# Designing a minibinder for ribosomal protein bS6

A tyrosine sits in a loop at the edge of a site that also takes in several strands and a helix. The site belongs to our target, small ribosomal subunit protein bS6 from an unclassified Ignavibacteriota bacterium.

Target sequence: MAERRRYETTLIINAALEDQEIDAVVSKVTKYIEDNGGEVENIKNAGRRRLAYPINKKYNGCYVHIQFLASSEFQTIYNKFLILEDTILRHLNLDLPDAMIEYRKQRDLEAGKVSTEKVEEKS

Starting binder, 65 residues: GKKERMARAIFKELMRRAGLSKKKRKRIRKNKKEILRKGVKALEKQGLNYFEAWDFMRELILEAQ

Predicted complex (target, then binder):
């Protein structure tokens, strides 16, 4: 019935959690996606960083990006699921264009040739 | 940098045109697809490639909601 589309969820997770607890939150989200007929394609933990504004008196968050296939009908129940997760400070669900996947693959291959530790250069 | 400042300026203008308060988080979420589409198009007109523009707008929408 519903055609699957590619989406990306960006999560800001409570950074006070241990890394393993953050992984458990991510696993809970990916399991929910898959239990409802979706297919997780990629997970990128972008790391802990300081928030521009505090969220519930928290000043840091862990950013995680999840790419998946799902029907558009799933998005409503998925948003409700994410809202109820106290460890998730913010979430954003967007359609992910197929061309973005190809762009990111090429970018990651190029970064593999050049150190991805370029963050050290900003000092 | 320059691209980030440009993206932020365009985001602010889109919010103003849509009649959205920057403190109305739920309304920003309801309009996220339109804000993304318009912002990416505006940034492309300023010289950013589609992919850069998409990533900038995603971060701004997440930050504002």
């Amino acid at each position: 019935m519903a055609e699957r589309r590619r989406y990306e969820t960006t999560l800001i997770i409570n950074a006070a959690l241990e890394d393993q607890e953050i992984d458990a939150v991510v696993s809970k989200v990916t399991k929910y996606i898959e239990d409802n007929g979706g297919e997780v394609e990629n997970i990128k933990n972008a790391g802990r960083r300081r928030l521009a504004y505090p969220i519930n008196k928290k000043y840091n968050g862990c950013y995680v990006h999840i790419q998946f296939l799902a029907s558009s009908e799933f998005q409503t129940i998925y948003n409700k699921f994410l809202i109820l997760e106290d460890t998730i400070l913010r979430h954003l669900n967007l359609d992910l264009p197929d061309a973005m996947i190809e762009y990111r693959k090429q970018r990651d291959l190029e970064a593999g040739k050049v150190s991805t530790e370029k963050v050290e250069e900003k000092s | 940098g320059k691209k980030e400042r440009m993206a932020r300026a365009i985001f602010k203008e889109l919010m103003r045109r849509a009649g959205l308060s920057k403190k109305k988080r739920k309304r920003i979420r309801k309009n996220k697809k339109e804000i993304l589409r318009k912002g990416v198009k505006a940034l492309e007109k300023q010289g950013l490639n589609y992919f850069e523009a998409w990533d900038f707008m995603r971060e701004l929408i997440l930050e504002a909601q």

Every structure and binding outcome here is a computed estimate, and none has been measured. Each variant is compared with its parent, the best design so far. Edits are always in the binder.

## Tryptophan in place of Arg25, methionine in place of Trp54 and Leu62

Do these edits leave binding unchanged? No, predicted binding goes down. Position 25 lies in the binder's second helix, and the other two in its third. Neither design has a reliable placement on the target, so contacts cannot explain the drop. The starting design remains the parent.

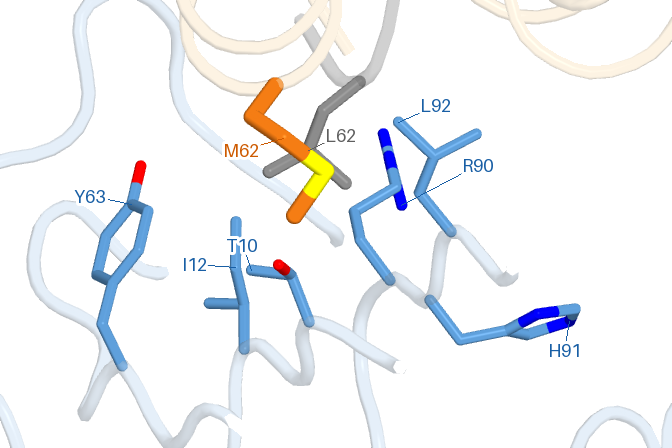
Methionine in place of Leu62 near the target's Thr10, Ile12 and Leu92, with the old side chain gray, the new one orange and target residues blue. Throughout, dashed lines are the polar contacts of just the one model drawn; the text goes by what most predictions agree on, which may be fewer bonds.

## Glutamate in place of Asp55

After this edit, how well does the binder bind? Far better than before, by prediction. A previously uncertain binder now docks, with Glu55 of its third helix resting against the target's Met100 and forming salt bridges to Arg104 and Arg107. Glutamate has the same charge as aspartate but one more methylene, which probably supplies the reach to the arginines. This variant becomes the parent.

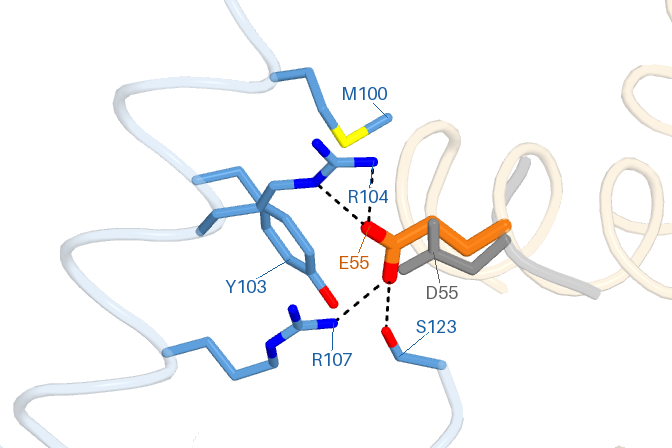
Glutamate in place of Asp55, with the target's Met100, Arg104 and Arg107.

## Alanine in place of Leu62

What happens when the binder carries alanine here? Predicted binding improves greatly. Leucine touched Thr10, Ile12, Tyr63 and Leu92 on the target's strands; alanine keeps only Thr10 and Leu92. However, the binder's Arg58 trades contact with the target's Leu94 for His65, and its Glu59 reaches the target's Tyr63. The smaller side chain may let the third helix settle better against the sheet. Ala62 is carried forward.

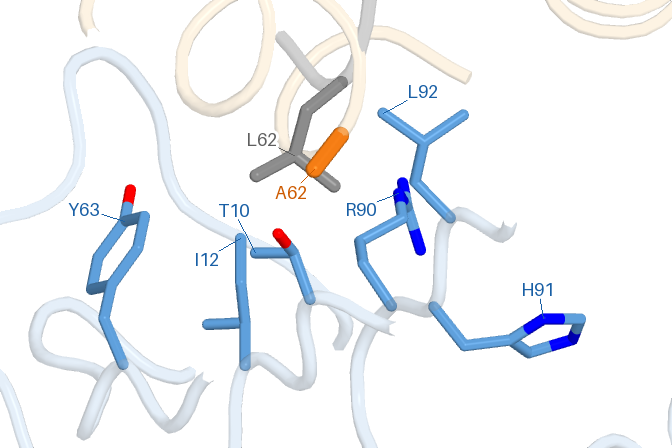
Alanine in place of Leu62, with the target's Thr10, Ile12, Tyr63 and Leu92.

## Lysine in place of Asn31, tyrosine in place of Phe51, aspartate in place of Glu55

Do these edits cost us anything? Yes, much of the predicted binding is lost, along with any dependable docking. Asn31, in the second helix, had no lasting contact, while Phe51, in the third, lay against the target's Ala99, Met100 and Tyr103. Undoing the helpful glutamate is the obvious suspect, though the edits are not separated here.

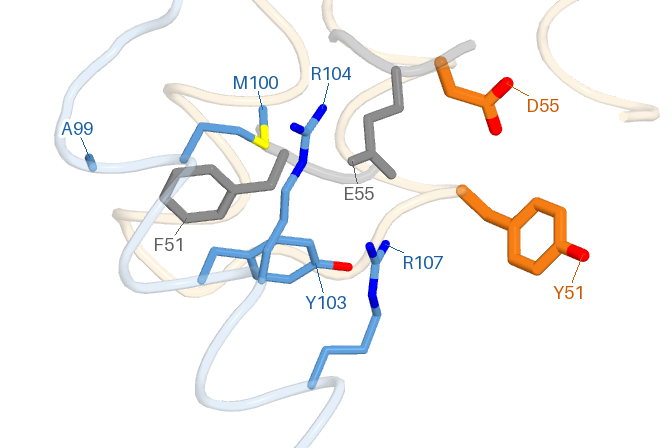
Aspartate in place of Glu55 and tyrosine in place of Phe51, overlaid on the parent's pose near the target's Met100, Tyr103, Arg104 and Arg107.

## Leucine in place of Asn49

Is binding diminished in this variant? Yes, it is predicted to fall sharply, and the placement becomes uncertain. Asn49 only grazed the target's Tyr103, so contacts explain little. It sits in the loop before the binder's third helix, and asparagine often caps helix starts, a job leucine's side chain cannot do.

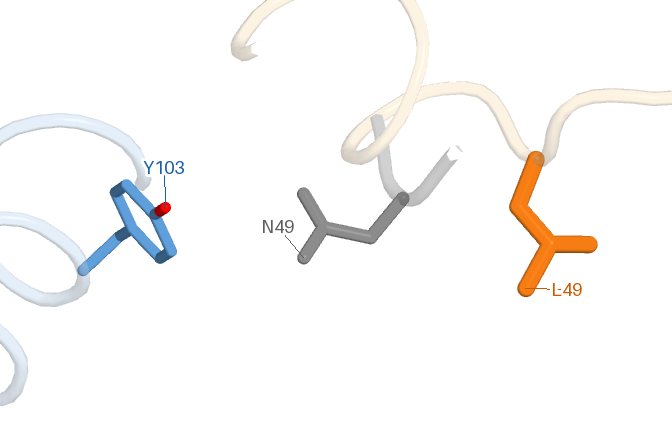
Leucine in place of Asn49, overlaid on the parent's pose beside the target's Tyr103.

## Methionine in place of Trp54

Assume this edit is introduced alone. Is binding predicted to drop? Yes, steeply, with no trustworthy pose left. Trp54 covered the target's Leu94, Leu96, Pro97 and Met100, a nonpolar patch running from strand to helix. Methionine is also hydrophobic, but its thin, flexible chain probably cannot replace the broad indole ring.

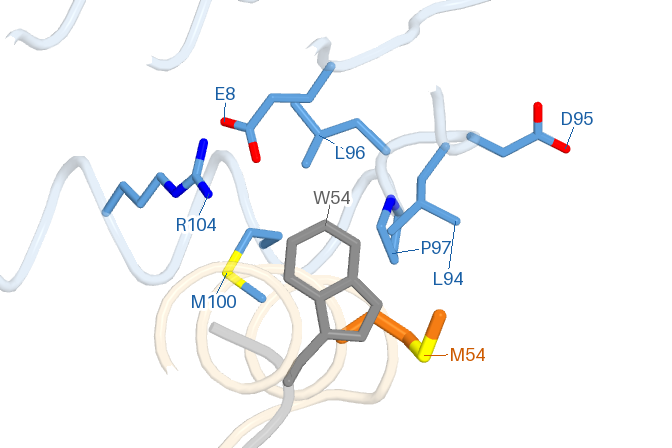
Methionine in place of Trp54, overlaid on the parent's pose with the target's Leu94, Leu96, Pro97 and Met100.

## Glutamate in place of Ile61

Does this edit leave binding unchanged? No, computed binding goes far down and the docking is no longer clear. Ile61, in the third helix, leaned on the target's Leu92. A carboxylate is likely a poor neighbor for that leucine, and might also disturb the binder's own core.

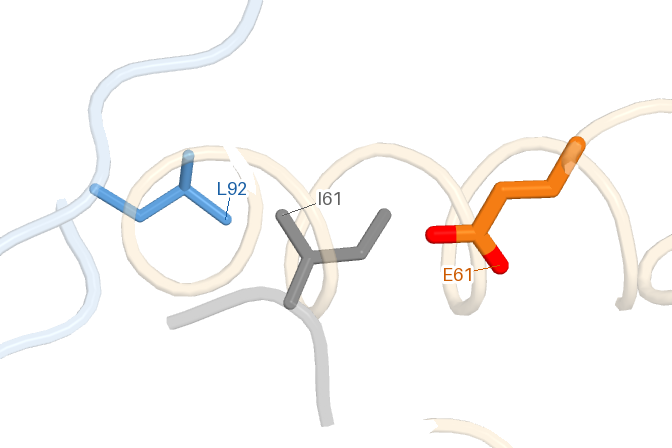
Glutamate in place of Ile61, overlaid on the parent's pose beside the target's Leu92.

## Glutamate in place of Arg25, leucine in place of Asn49, tyrosine in place of Ala62

After these edits, how well does the binder bind? Far less well, by prediction, and without a settled pose. Arg25 lay against the target's similarly charged Arg90, so glutamate looks attractive. But tyrosine may crowd the target's Thr10 and Leu92, and Leu49 was already damaging alone. Any benefit from the charge reversal cannot be seen.

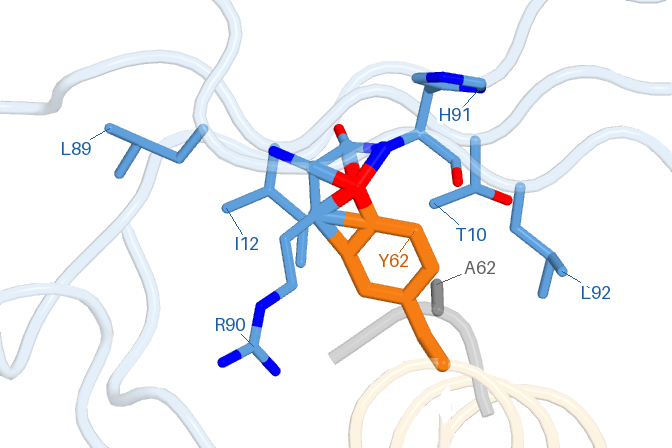
Tyrosine in place of Ala62, with the target's Thr10, Ile12 and Leu92.

## Lysine in place of Asn31

What happens when the binder carries only this lysine? Predicted binding stays about level. Neither side chain makes lasting contact with the target, which probably explains the tolerance. Elsewhere, the binder's Glu63 loses a backbone hydrogen bond to the target's Tyr53, and its Gln65 leaves Leu92, at no evident cost. The parent is retained.

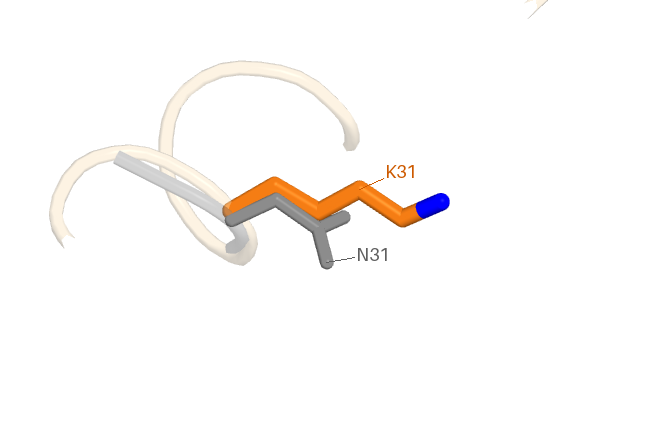
Lysine in place of Asn31, with no target residue near enough to draw.

## Methionine in place of Phe51, glutamate in place of Arg58, aspartate in place of Glu63

Do these third-helix edits cost us anything? Yes, the predicted loss is large, and no reliable docking remains. Arg58 formed a salt bridge with the target's Glu8 and a hydrogen bond with His65; glutamate there might be repelled by Glu8. Position 51 also loses its ring, and position 63 is shortened where it touched the target's Ile12, Leu51 and Ala52. Any of these could contribute.

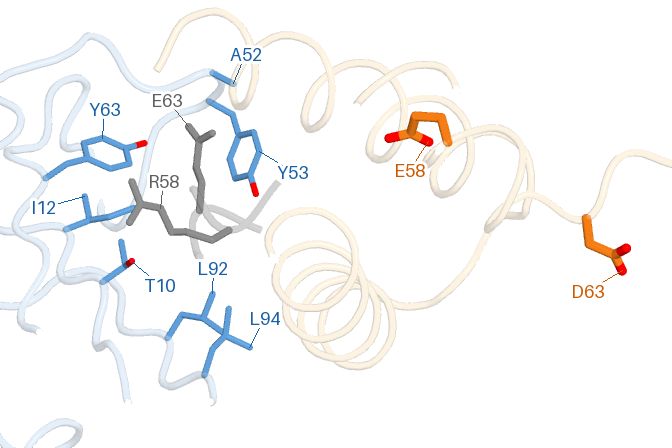
Aspartate in place of Glu63 and glutamate in place of Arg58, overlaid on the parent's pose near the target's Ile12, Ala52, Tyr63 and Leu94.

## Arginine in place of Lys32, leucine in place of Asn49, tyrosine in place of Phe51

Is binding diminished in this variant? Yes, severely in the prediction, which finds no convincing placement. Lys32, in the second helix, touched the target's Leu92 and Leu94 and hydrogen-bonded to the backbone of Asn93. Arginine keeps its charge, and tyrosine adds only a hydroxyl to Phe51. Since Leu49 could account for the loss, neither substitution can be judged.

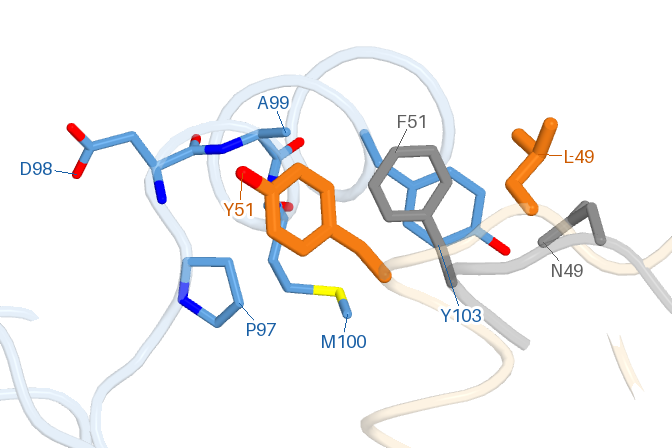
Tyrosine in place of Phe51 and leucine in place of Asn49, overlaid on the parent's pose near the target's Ala99, Met100 and Tyr103.

## Tyrosine in place of Glu59, lysine in place of Glu63, tyrosine in place of Ala64

Assume all three are introduced. Is binding predicted to drop? Yes, a long way, although the binder still docks. Glu59 formed a salt bridge with the target's Arg49, touched Tyr63 and hydrogen-bonded to His65; its replacement holds no lasting contact. Lys63 keeps only the target's Ala52, losing Ile12, Leu51 and the hydrogen bonds. Tyr64 also meets Ala52, apparently too little compensation.

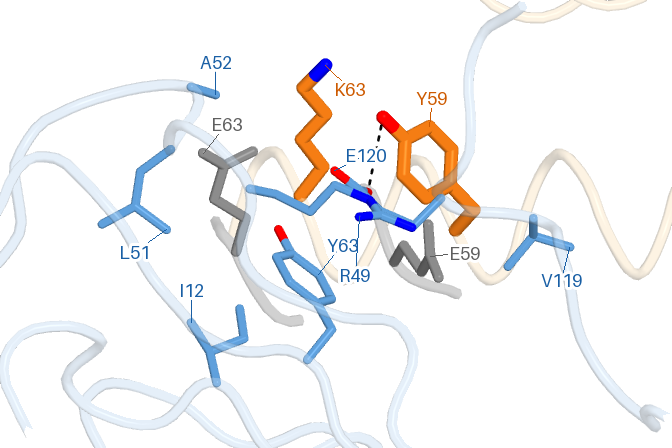
Lysine in place of Glu63 and tyrosine in place of Glu59, with the target's Ile12, Arg49, Ala52 and Tyr63.

## Tyrosine in place of Glu59

Does this edit alone leave binding unchanged? No, predicted binding goes far down and the pose becomes doubtful. This edit is thus enough for a large loss. A bulky, neutral ring probably cannot stand in for a carboxylate that pairs with the target's Arg49 and His65.

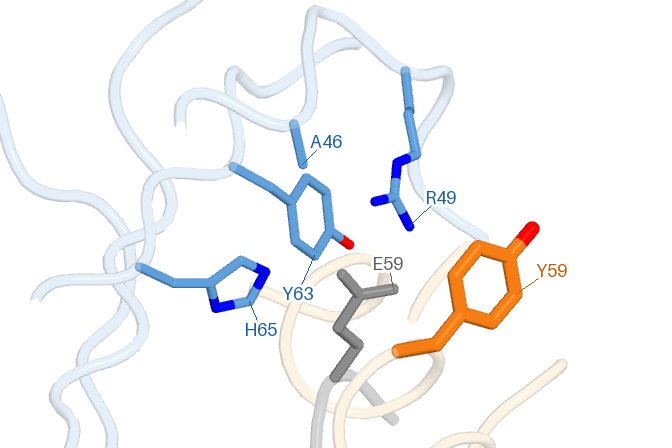
Tyrosine in place of Glu59, overlaid on the parent's pose with the target's Arg49, Tyr63 and His65.

## Lysine in place of Asn31, alanine in place of Leu43, leucine in place of Glu63

After these edits, how well does the binder bind? Probably better than before. Leu63 gives up glutamate's hydrogen bonds but adds the target's Tyr53 and Ile55 to its packing against Ile12, Leu51 and Ala52. Lys31 now touches Tyr53 too, while position 43, in the second helix, stays off the interface. The binder's first helix also joins in, with Leu14 meeting the target's Leu94 and Arg17 meeting Asp95.

Leucine in a nonpolar patch is a plausible cause, especially as Lys31 alone changed little, but it is not isolated. All three edits enter the parent.

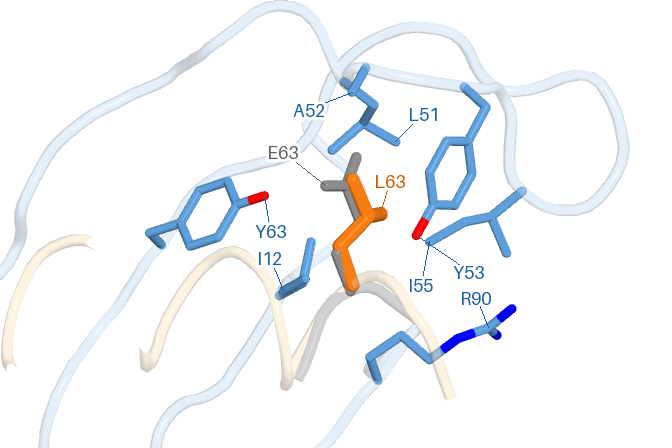
Leucine in place of Glu63, with the target's Ile12, Leu51, Ala52, Tyr53 and Ile55.

## Leucine in place of Arg17

What happens when the binder carries leucine here? Predicted binding deteriorates greatly. Arg17 held the target's Asp95 through a salt bridge and hydrogen bonds to its backbone, and touched Pro97. Leucine keeps none of this. The binder's Leu14, Gly19 and Leu20 also lose their hold on the target's Leu94, Asn93 and Leu92, respectively, suggesting that the arginine anchors this whole stretch.

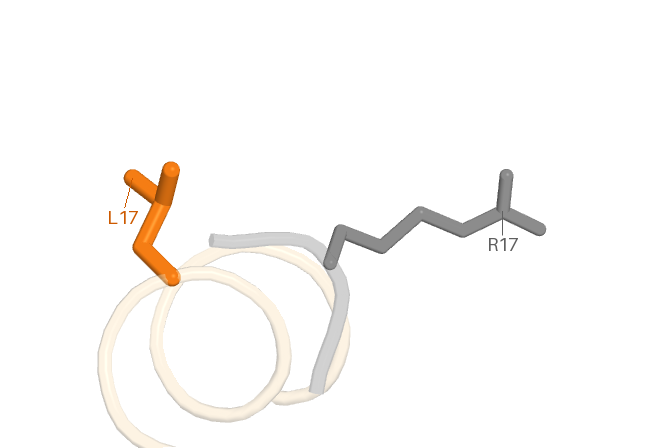
Leucine in place of Arg17, with the old binder overlaid on the new pose and no target residue near enough to draw.

## Asparagine in place of Glu55

Does this edit cost us anything? Yes, a great deal of predicted binding. The binder docks differently, with Asn55 just brushing the target's Ala52 and Tyr53 and no longer engaging Met100, Arg104 or Arg107. Together with the aspartate results, this suggests that the position needs length and probably negative charge as well.

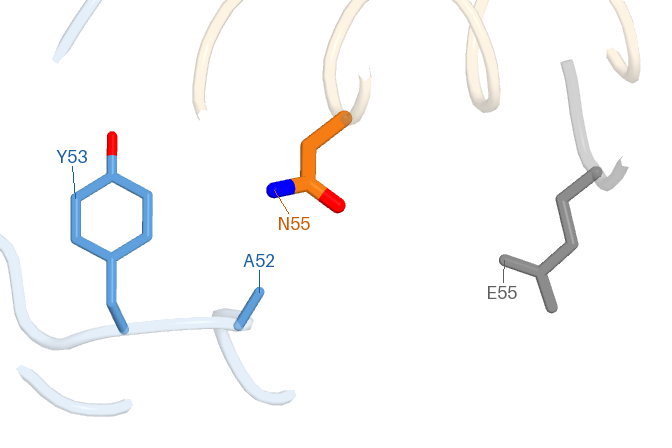
Asparagine in place of Glu55 near the target's Ala52 and Tyr53, with the old binder overlaid on the new pose.

## What this target wants from a binder

The best design carries Lys31, Ala43, Glu55, Ala62 and Leu63. It has a confidently modelled interface and is predicted to bind far better than the start.

Final sequence: GKKERMARAIFKELMRRAGLSKKKRKRIRKKKKEILRKGVKAAEKQGLNYFEAWEFMRELIALAQ

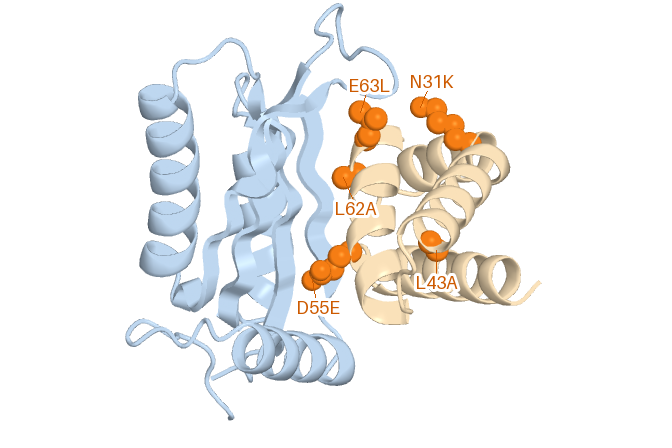
The final complex, with the target pale blue, the binder pale orange and side chains that differ from the start as orange spheres.

The predictions favor an interface carried mainly by the binder's third helix, with charges matched to the target. Glu55 reaches the target's Arg104 and Arg107, and Glu59 pairs with Arg49 and His65. From the first helix, Arg17 holds the target's Asp95. Arg58 pairs with the target's Glu8, though it was never changed alone.

For packing, they favor a broad ring at binder position 54 over the target's Leu94 to Met100 patch, a hydrophobic residue at 61 against Leu92, and a small one at 62 against the sheet. With less direct evidence, they support Phe51 against the target's helix and Leu63 beside its Tyr53 loop.

They argue against shortening Glu55, neutralizing Arg17 or Glu59, slimming Trp54, putting an acid at 61 or bulk at 62, and swapping Asn49 for leucine, however little that loop residue touches the target.